Biochemist: The target is bacterial SsrA-binding protein, which helps rescue stalled ribosomes.

Its sequence is: MKVICTNKKATFEYFILEKFEAGIKLKGTEIKAIREGHCNINDAYVIMKNNRPWIVNMFIAKYEFGNIFNHDELRSRELLLHKKECIRLATRIKLDGLTLVALRCYFEGSLVKVEIGLARGKKLTDKREAIKERDSKRNQERDYKNSFK

The starting design is a 79-residue minibinder: NFLEKEFPGLSKKELEDFAKLNAKDMMYNFDIDEKTVKEYIKNKDKLEELFEKFKEYGSGDIEEFLAFIEIMEEYLDKQ

Predicted structure:
């Protein structure tokens, strides 16, 4: 295992309840940039879309020699987990109010892997902000519907 | 116990596994060993030094640091 980058902020701010090793769908220019060490996950987070995990704000610099086929540096990237784990994670997030954090990115042989954590914020303010975000979403849905009157 | 209060549904074994998982990650990510943490926790001035070192990785809230210390103490007490 060769560590490429870590998210020290996430490992300090959250209780890590469980860790998962995920594969990641990368473009050829992204793999080349990562081998040069140009990857950062300090602001990255993980979301579930259609019960599939996606890493957001993972920075991979443009590859120096990747012309028009170069990648978007901050594009969202799909993480690869077994289907049963994806379902379990989606359930835990919804029912237990947990979040997914990106912990580290590393090489396992020639493959790039991302370690993700099922996590809970350590400070009380994070718990209150999660509640406020939920209430705000409900209010926005009401306001949106009313705007079509 | 702090961790029992935060996670009332976890058994004693589950809390021990939890503390180990989190403590090892913290020590790895911040390149600090168990001996150094033990010394810092016992001395108020060293503890304040540790807080200043780590607070910029969080929100600066003392709750995050206190949780870090409680996790380390739980792990170290079981070694």
């Amino acid at each position: 295992m060769k560590v490429i980058c870590t998210n020290k902020k996430a490992t300090f701010e959250y209780f890590i309840l469980e860790k998962f090793e995920a594969g990641i769908k990368l473009k050829g220019t992204e793999i080349k940039a990562i081998r040069e060490g140009h990857c950062n996950i300090n602001d990255a987070y993980v979301i579930m879309k259609n019960n599939r995990p996606w890493i957001v704000n993972m920075f991979i610099a443009k590859y120096e020699f990747g012309n028009i086929f170069n990648h978007d540096e901050l594009r969202s990237r799909e993480l690869l987990l077994h289907k049963k784990e994806c379902i379990r994670l989606a359930t835990r997030i919804k029912l237990d109010g947990l979040t997914l954090v990106a912990l580290r990115c590393y090489f396992e042989g020639s493959l790039v892997k991302v370690e993700i954590g099922l996590a809970r914020g350590k400070k009380l303010t994070d718990k209150r902000e999660a509640i406020k975000e939920r209430d705000s979403k409900r209010n926005q849905e009401r306001d949106y519907k009313n705007s079509f009157k | 116990n702090f961790l029992e209060k935060e996670f009332p549904g976890l058994s004693k074994k589950e809390l021990e596994d939890f503390a180990k998982l989190n403590a090892k990650d913290m020590m790895y990510n911040f390149d600090i060993d168990e001996k150094t943490v033990k010394e810092y926790i016992k001395n108020k001035d060293k503890l304040e030094e540790l807080f200043e070192k780590f607070k910029e990785y969080g929100s600066g809230d003392i709750e995050e640091f206190l949780a870090f210390i409680e996790i380390m103490e739980e792990y170290l007490d079981k070694q």

Where does it sit?

Structural biologist: Over the target's Phe12, Phe15, Ile16 and Leu17, a hydrophobic stretch running from a helix into a strand and bordered by charged residues such as Lys19, Arg104 and Arg120. All structures and outcomes here are computed, so experiments might show different effects on binding.

Biochemist: The first round swaps in Tyr28Glu, in the binder's helix 2. What happens?

Structural biologist: It is expected to hurt badly. Tyr28 only grazes the target's Val3 and Arg104, and the variant cannot be placed reliably, so contacts don't explain the drop. The start remains the working design.

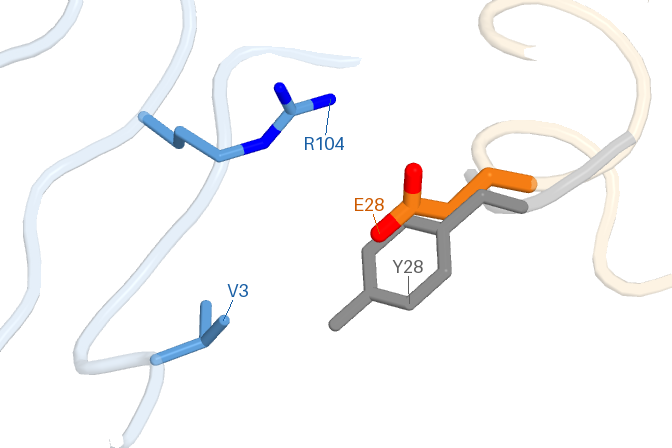
Tyr28Glu overlaid on the earlier pose near target Val3 and Arg104, with the old side chain gray, the new orange and target residues blue. Here and below, any dashes link polar atoms that lie close in one sampled model; the discussion ignores those that don't recur across predictions.

Biochemist: And Glu6Gln/Phe18Ile/Leu21Ile, in helices 1 and 2?

Structural biologist: That is predicted to bind far more tightly and becomes the working design. Glu6 hardly reaches the target, whereas Gln6 lies against its Phe15 and hydrogen-bonds to its Arg120 through side chain and backbone. Ile18 keeps target Leu17 but gives up Phe15, which binder Leu3 now meets, and Ile21 retains target Ile16 and Lys19. Helix 1 may be better seated, though no swap can be credited alone.

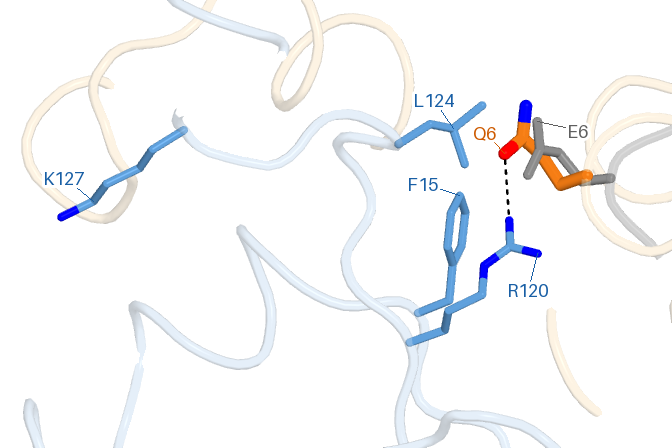
Glu6Gln with target Phe15, Arg120, Leu124 and Lys127.

Biochemist: What about Phe7Met/Asp61Gln/Glu63Trp, in two loops and helix 5?

Structural biologist: It scores below the working design. Met7 keeps the phenylalanine's partners, and Trp63 adds packing against target Lys122, Lys127 and Ile131. But Asp61's salt bridge to target Lys123 goes, as does a hydrogen bond from binder Gln6, perhaps outweighing the gains.

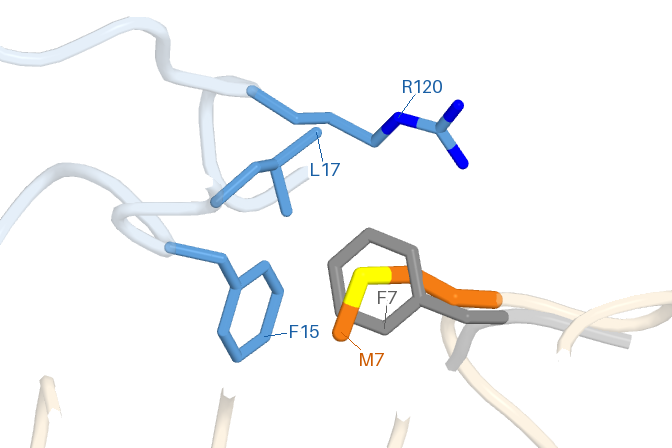
Phe7Met overlaid in the new pose, with target Phe15, Leu17 and Arg120.

Biochemist: How does Asn22Trp/Asp25Trp/Glu64Tyr fare, in helices 2 and 5?

Structural biologist: It is predicted to bind much more weakly, with no dependable pose. Asn22 hydrogen-bonds to the backbone of target Ile16, Asp25 pairs with target Lys19 and Arg104, and Glu64 rests on target Glu13 and Lys123. Bulky rings may not fit in their places.

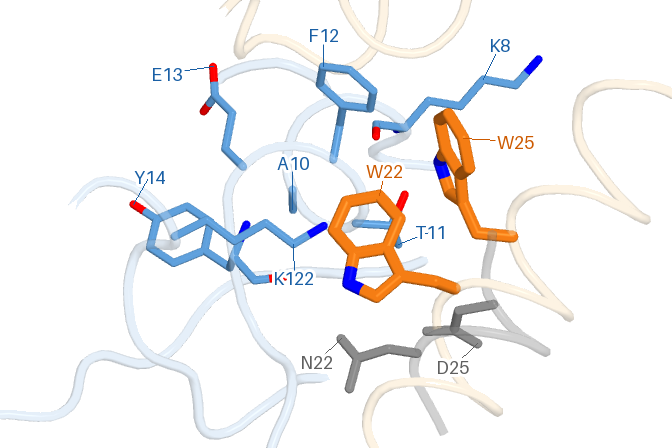
Asp25Trp and Asn22Trp overlaid on the earlier pose, near target Lys8, Thr11, Phe12 and Tyr14.

Biochemist: And Phe7Leu/Asp25Asn/Phe54Asn/Phe65Ile?

Structural biologist: This set is expected to hurt. Asn25 reduces the salt bridges to hydrogen bonds, Asn54 in helix 4 loses target Phe12, and the pose shifts. Leu7 keeps its neighbours, and position 65 stays off the target. Lost charge pairing and hydrophobic cover could both matter.

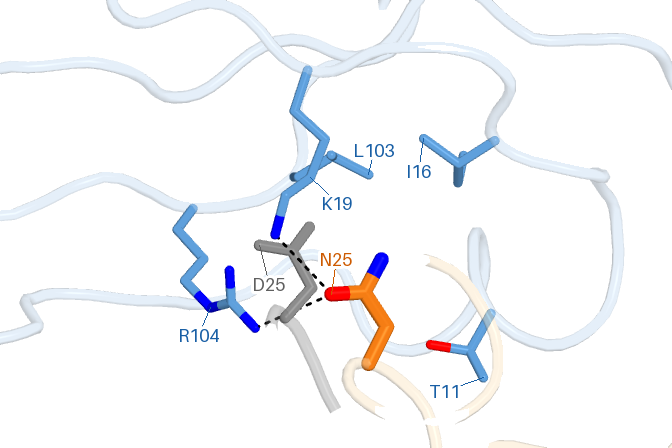
Asp25Asn with target Thr11, Ile16, Lys19, Leu103 and Arg104.

Biochemist: What does Ile21Tyr do alone?

Structural biologist: The variant is predicted to bind more weakly. Isoleucine touches target Ile16 and Lys19, while tyrosine keeps only Lys19, and binder Tyr28 loses target Arg104. A compact aliphatic side chain seems to fit this strand better than a ring.

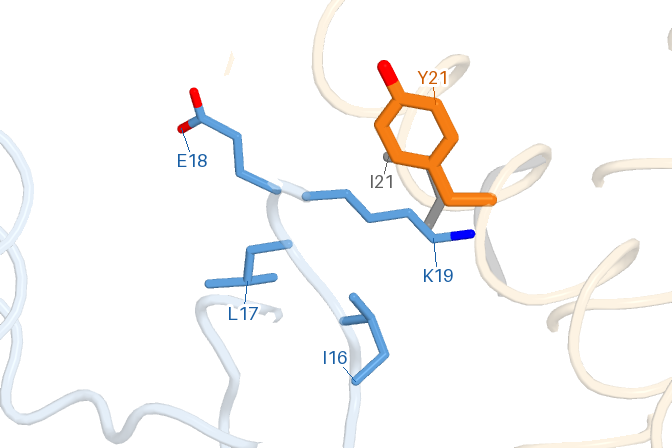
Ile21Tyr with target Ile16, Leu17, Glu18 and Lys19.

Biochemist: What comes of Met26Asp/Phe30Asp/Asp61Trp?

Structural biologist: It scores far below the working design, and its placement is uncertain. Met26 and Phe30 make little target contact here, but two carboxylates in this hydrophobic part of helix 2 may be costly to bury. Trp61 also removes the charge that pairs with target Lys123.

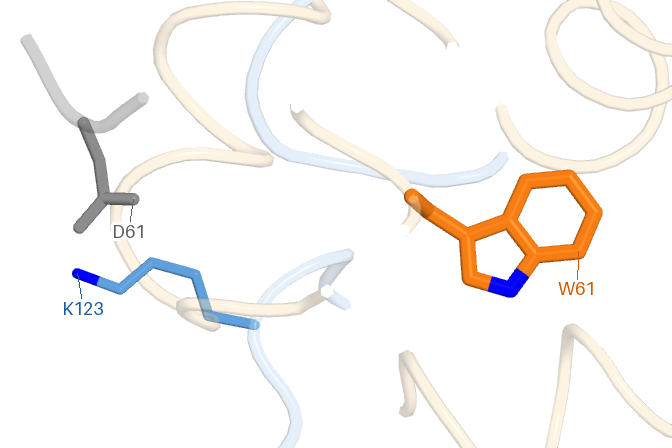
Asp61Trp overlaid on the earlier pose beside target Lys123.

Biochemist: And Tyr57His, in helix 4?

Structural biologist: It scores about level, so tyrosine stays. Histidine keeps target Lys8 and adds Phe12, while binder Asp25 loses target Thr11. An added contact need not bring a net gain.

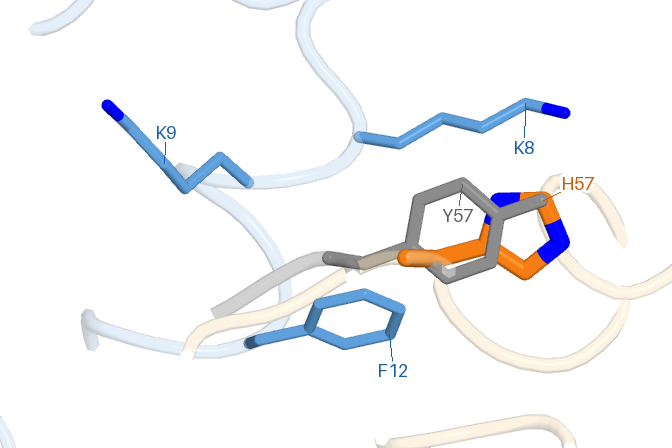
Tyr57His with target Lys8, Lys9 and Phe12.

Biochemist: How about Phe30His/Tyr57Ile/Ala67Leu?

Structural biologist: That is expected to hurt greatly. His30 meets target Phe12, Ile57 loses target Lys8, and Leu67 in helix 5 reaches beyond target Lys122 to Phe15 and Ala130. The binder moves, and its Phe2, Leu3 and Gln6 all leave target Phe15, possibly displaced by the larger residue at 67.

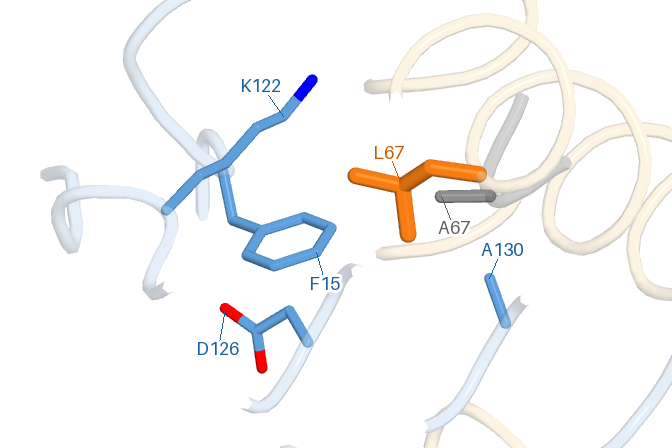
Ala67Leu overlaid in the new pose, with target Phe15, Lys122, Asp126 and Ala130.

Biochemist: What about Phe68Arg, in helix 5?

Structural biologist: It scores below the working design. Phe68 merely brushes target Lys122, whereas arginine hydrogen-bonds to the target backbone at Thr11, Phe12 and Tyr14 and lies against Phe12 and Phe15. Yet the pose shifts, costing binder Gln6 a hydrogen bond and Asp61 its salt bridge. The new bonds may not repay those losses and the burial of a charge.

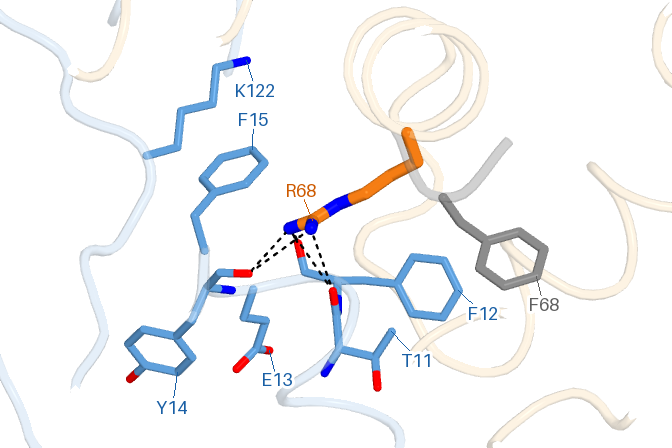
Phe68Arg with target Thr11, Phe12, Tyr14 and Phe15.

Biochemist: And a round with only Phe30Leu?

Structural biologist: It is expected to help, and it joins the working design. Leucine settles against target Phe12, where phenylalanine has no lasting contact, and binder Met26 gains target Thr11. The smaller hydrophobe apparently fits better, even though binder Gln6 loses a hydrogen bond.

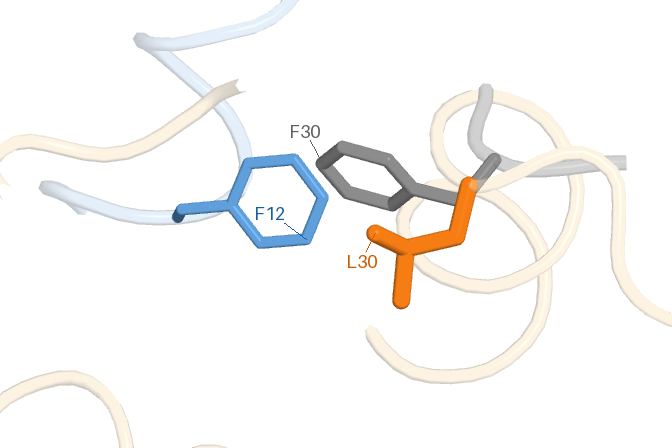
Phe30Leu overlaid in the new pose beside target Phe12.

Biochemist: What does Lys44Arg do, in helix 4?

Structural biologist: Predicted binding is essentially unchanged, so lysine stays. It just skims target Phe148, and arginine keeps the charge without finding a stable partner.

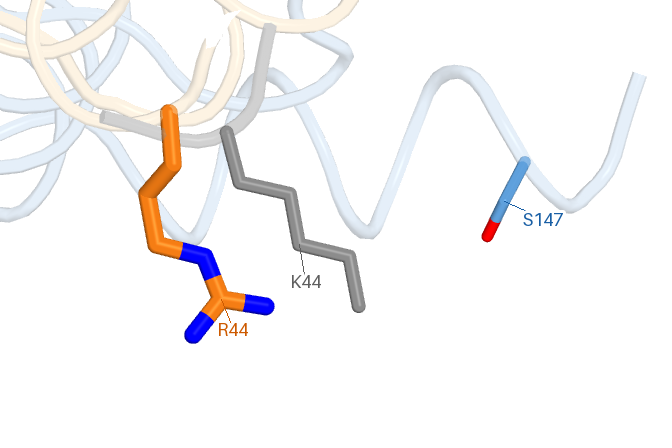
Lys44Arg with target Ser147.

Biochemist: And Asp25Leu/Asn29Ala/Phe51Leu/Phe68Met?

Structural biologist: This combination is predicted to bind more tightly and is carried forward whole. Leu25 trades a salt bridge with target Lys19 for packing against Thr11, Ile16, Lys19 and Leu103. Ala29 gives up a hydrogen bond to target Thr11 but keeps Lys8 and Phe12. Leu51 loses target Phe148, Met68 gains target Phe12, and binder Gln6 recovers its hydrogen bond. Broader hydrophobic packing plausibly pays, though the swaps aren't separated.

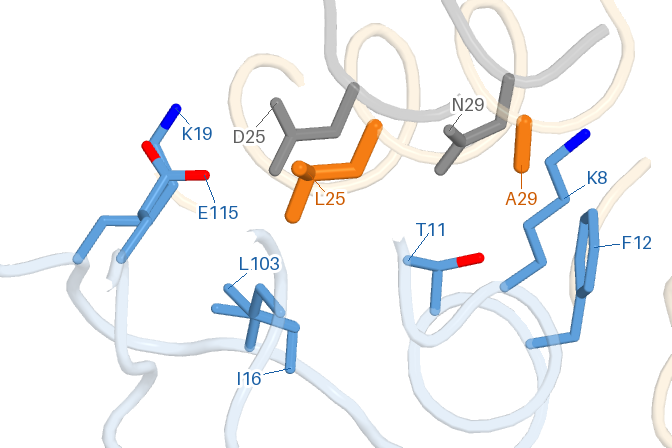
Asp25Leu and Asn29Ala with target Lys8, Thr11, Phe12, Ile16, Lys19 and Leu103.

Biochemist: How does Lys53Leu fare, in helix 4?

Structural biologist: It is expected to make little difference and isn't kept. Neither side chain holds a contact with the target.

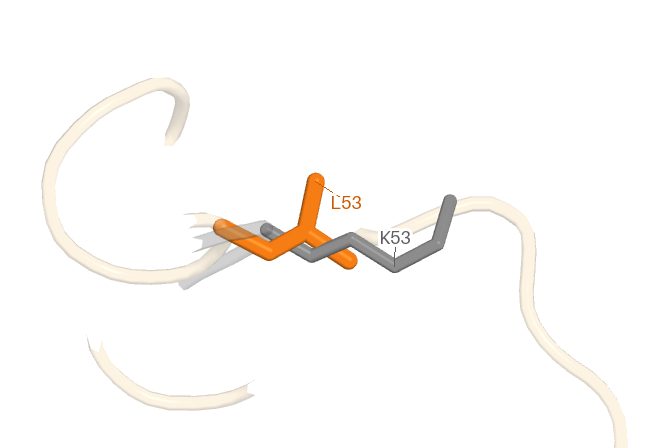
Lys53Leu, with no target residue near enough to draw.

Biochemist: What about Tyr28Glu/Asp45Glu/Lys53Leu?

Structural biologist: It scores about the same, so the working design stands. Glu28 replaces packing against target Arg104 with a salt bridge, perhaps an even trade, while positions 45 and 53 stay off the target. Tyr28Glu scores far lower on the starting design, so its effect seems to depend on the surrounding sequence.

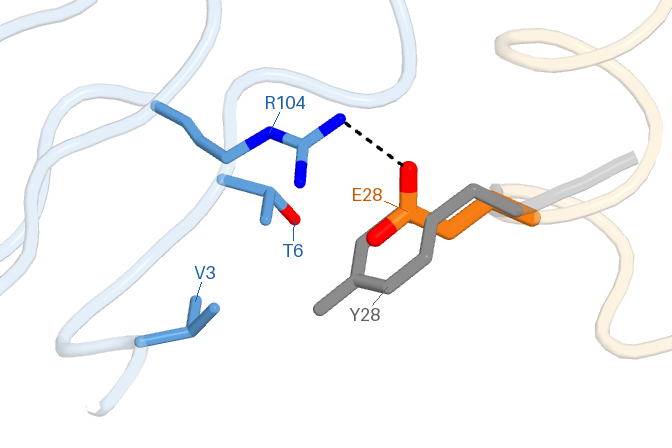
Tyr28Glu with target Val3, Thr6 and Arg104.

Biochemist: And Gln6Ala/Met26Leu/Glu64Met?

Structural biologist: That is predicted to bind far more weakly. Ala6 keeps the backbone hydrogen bond to target Arg120 but loses the side-chain bond and the contact with target Phe15. Leu26 adds target Thr11, and Met64 adds target Phe15 and Lys122. Losing glutamine is a plausible cause, but the other swaps may contribute.

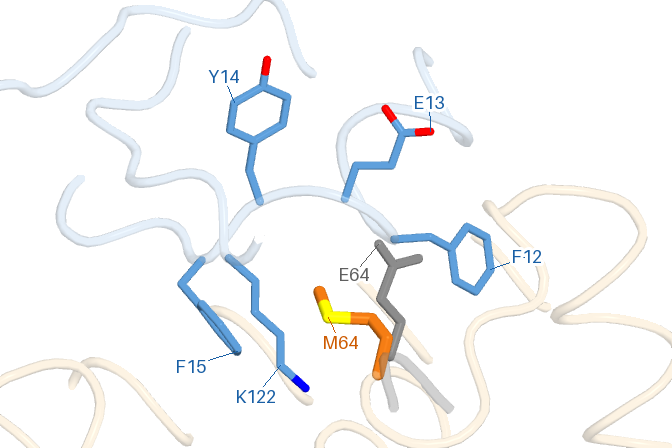
Glu64Met overlaid in the new pose, with target Glu13, Phe15 and Lys122.

Biochemist: What happens with Ile18Phe/Tyr57His/Glu64Arg?

Structural biologist: It is expected to hurt substantially. Arg64 removes a like-charge pairing with target Glu13 and hydrogen-bonds to the backbone of target Phe12. Phe18 adds target Phe15 and Ile16, and His57 moves from target Lys8 to Phe12. But the binder shifts, and its Leu3 and Gln6 leave target Phe15, which may cost more than these contacts return.

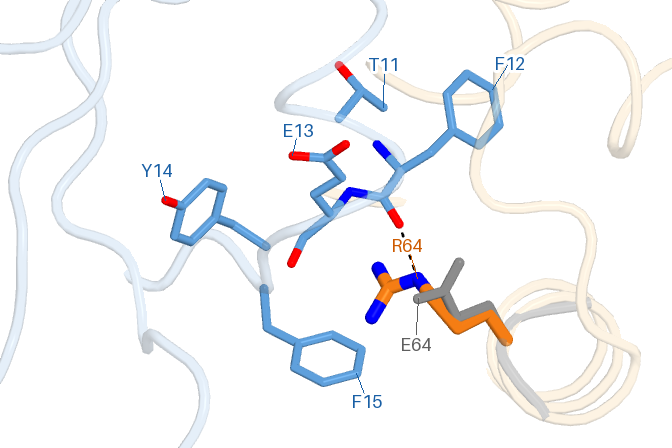
Glu64Arg overlaid in the new pose, with target Phe12, Glu13 and Phe15.

Biochemist: Which design is best overall?

Structural biologist: The one carrying Glu6Gln/Phe18Ile/Leu21Ile/Asp25Leu/Asn29Ala/Phe30Leu/Phe51Leu/Phe68Met. It is predicted to bind far more tightly than the start, with a confidently modelled interface.

Its sequence is: NFLEKQFPGLSKKELEDIAKINAKLMMYALDIDEKTVKEYIKNKDKLEELLEKFKEYGSGDIEEFLAMIEIMEEYLDKQ

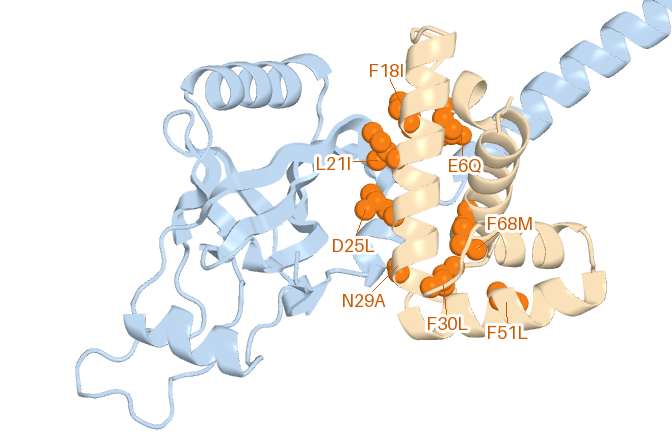
The final complex, with the target pale blue, the binder pale orange and side chains that differ from the start as orange spheres.

Biochemist: So what does this target want from a binder?

Structural biologist: The predictions favor close hydrophobic cover held by a few polar contacts. Binder Phe2, Leu3, Phe7 and Ile71 surround target Phe15, with glutamine at 6 also bonding to target Arg120. Aliphatic residues at binder positions 18, 21 and 25 suit the strand bearing target Ile16 and Leu17, while binder Met26, Ala29, Leu30, Phe54 and Met68 cover target Phe12. Binder Asn22 supplies a hydrogen bond to the target backbone, and Asp61 a salt bridge to target Lys123.

They disfavor tyrosine at binder position 21 and arginine at 68. Less certainly, because the swaps come in groups, they argue against tryptophans at 22 and 25, aspartates at 26 and 30, and any new contact gained at the price of pulling helix 1 off target Phe15.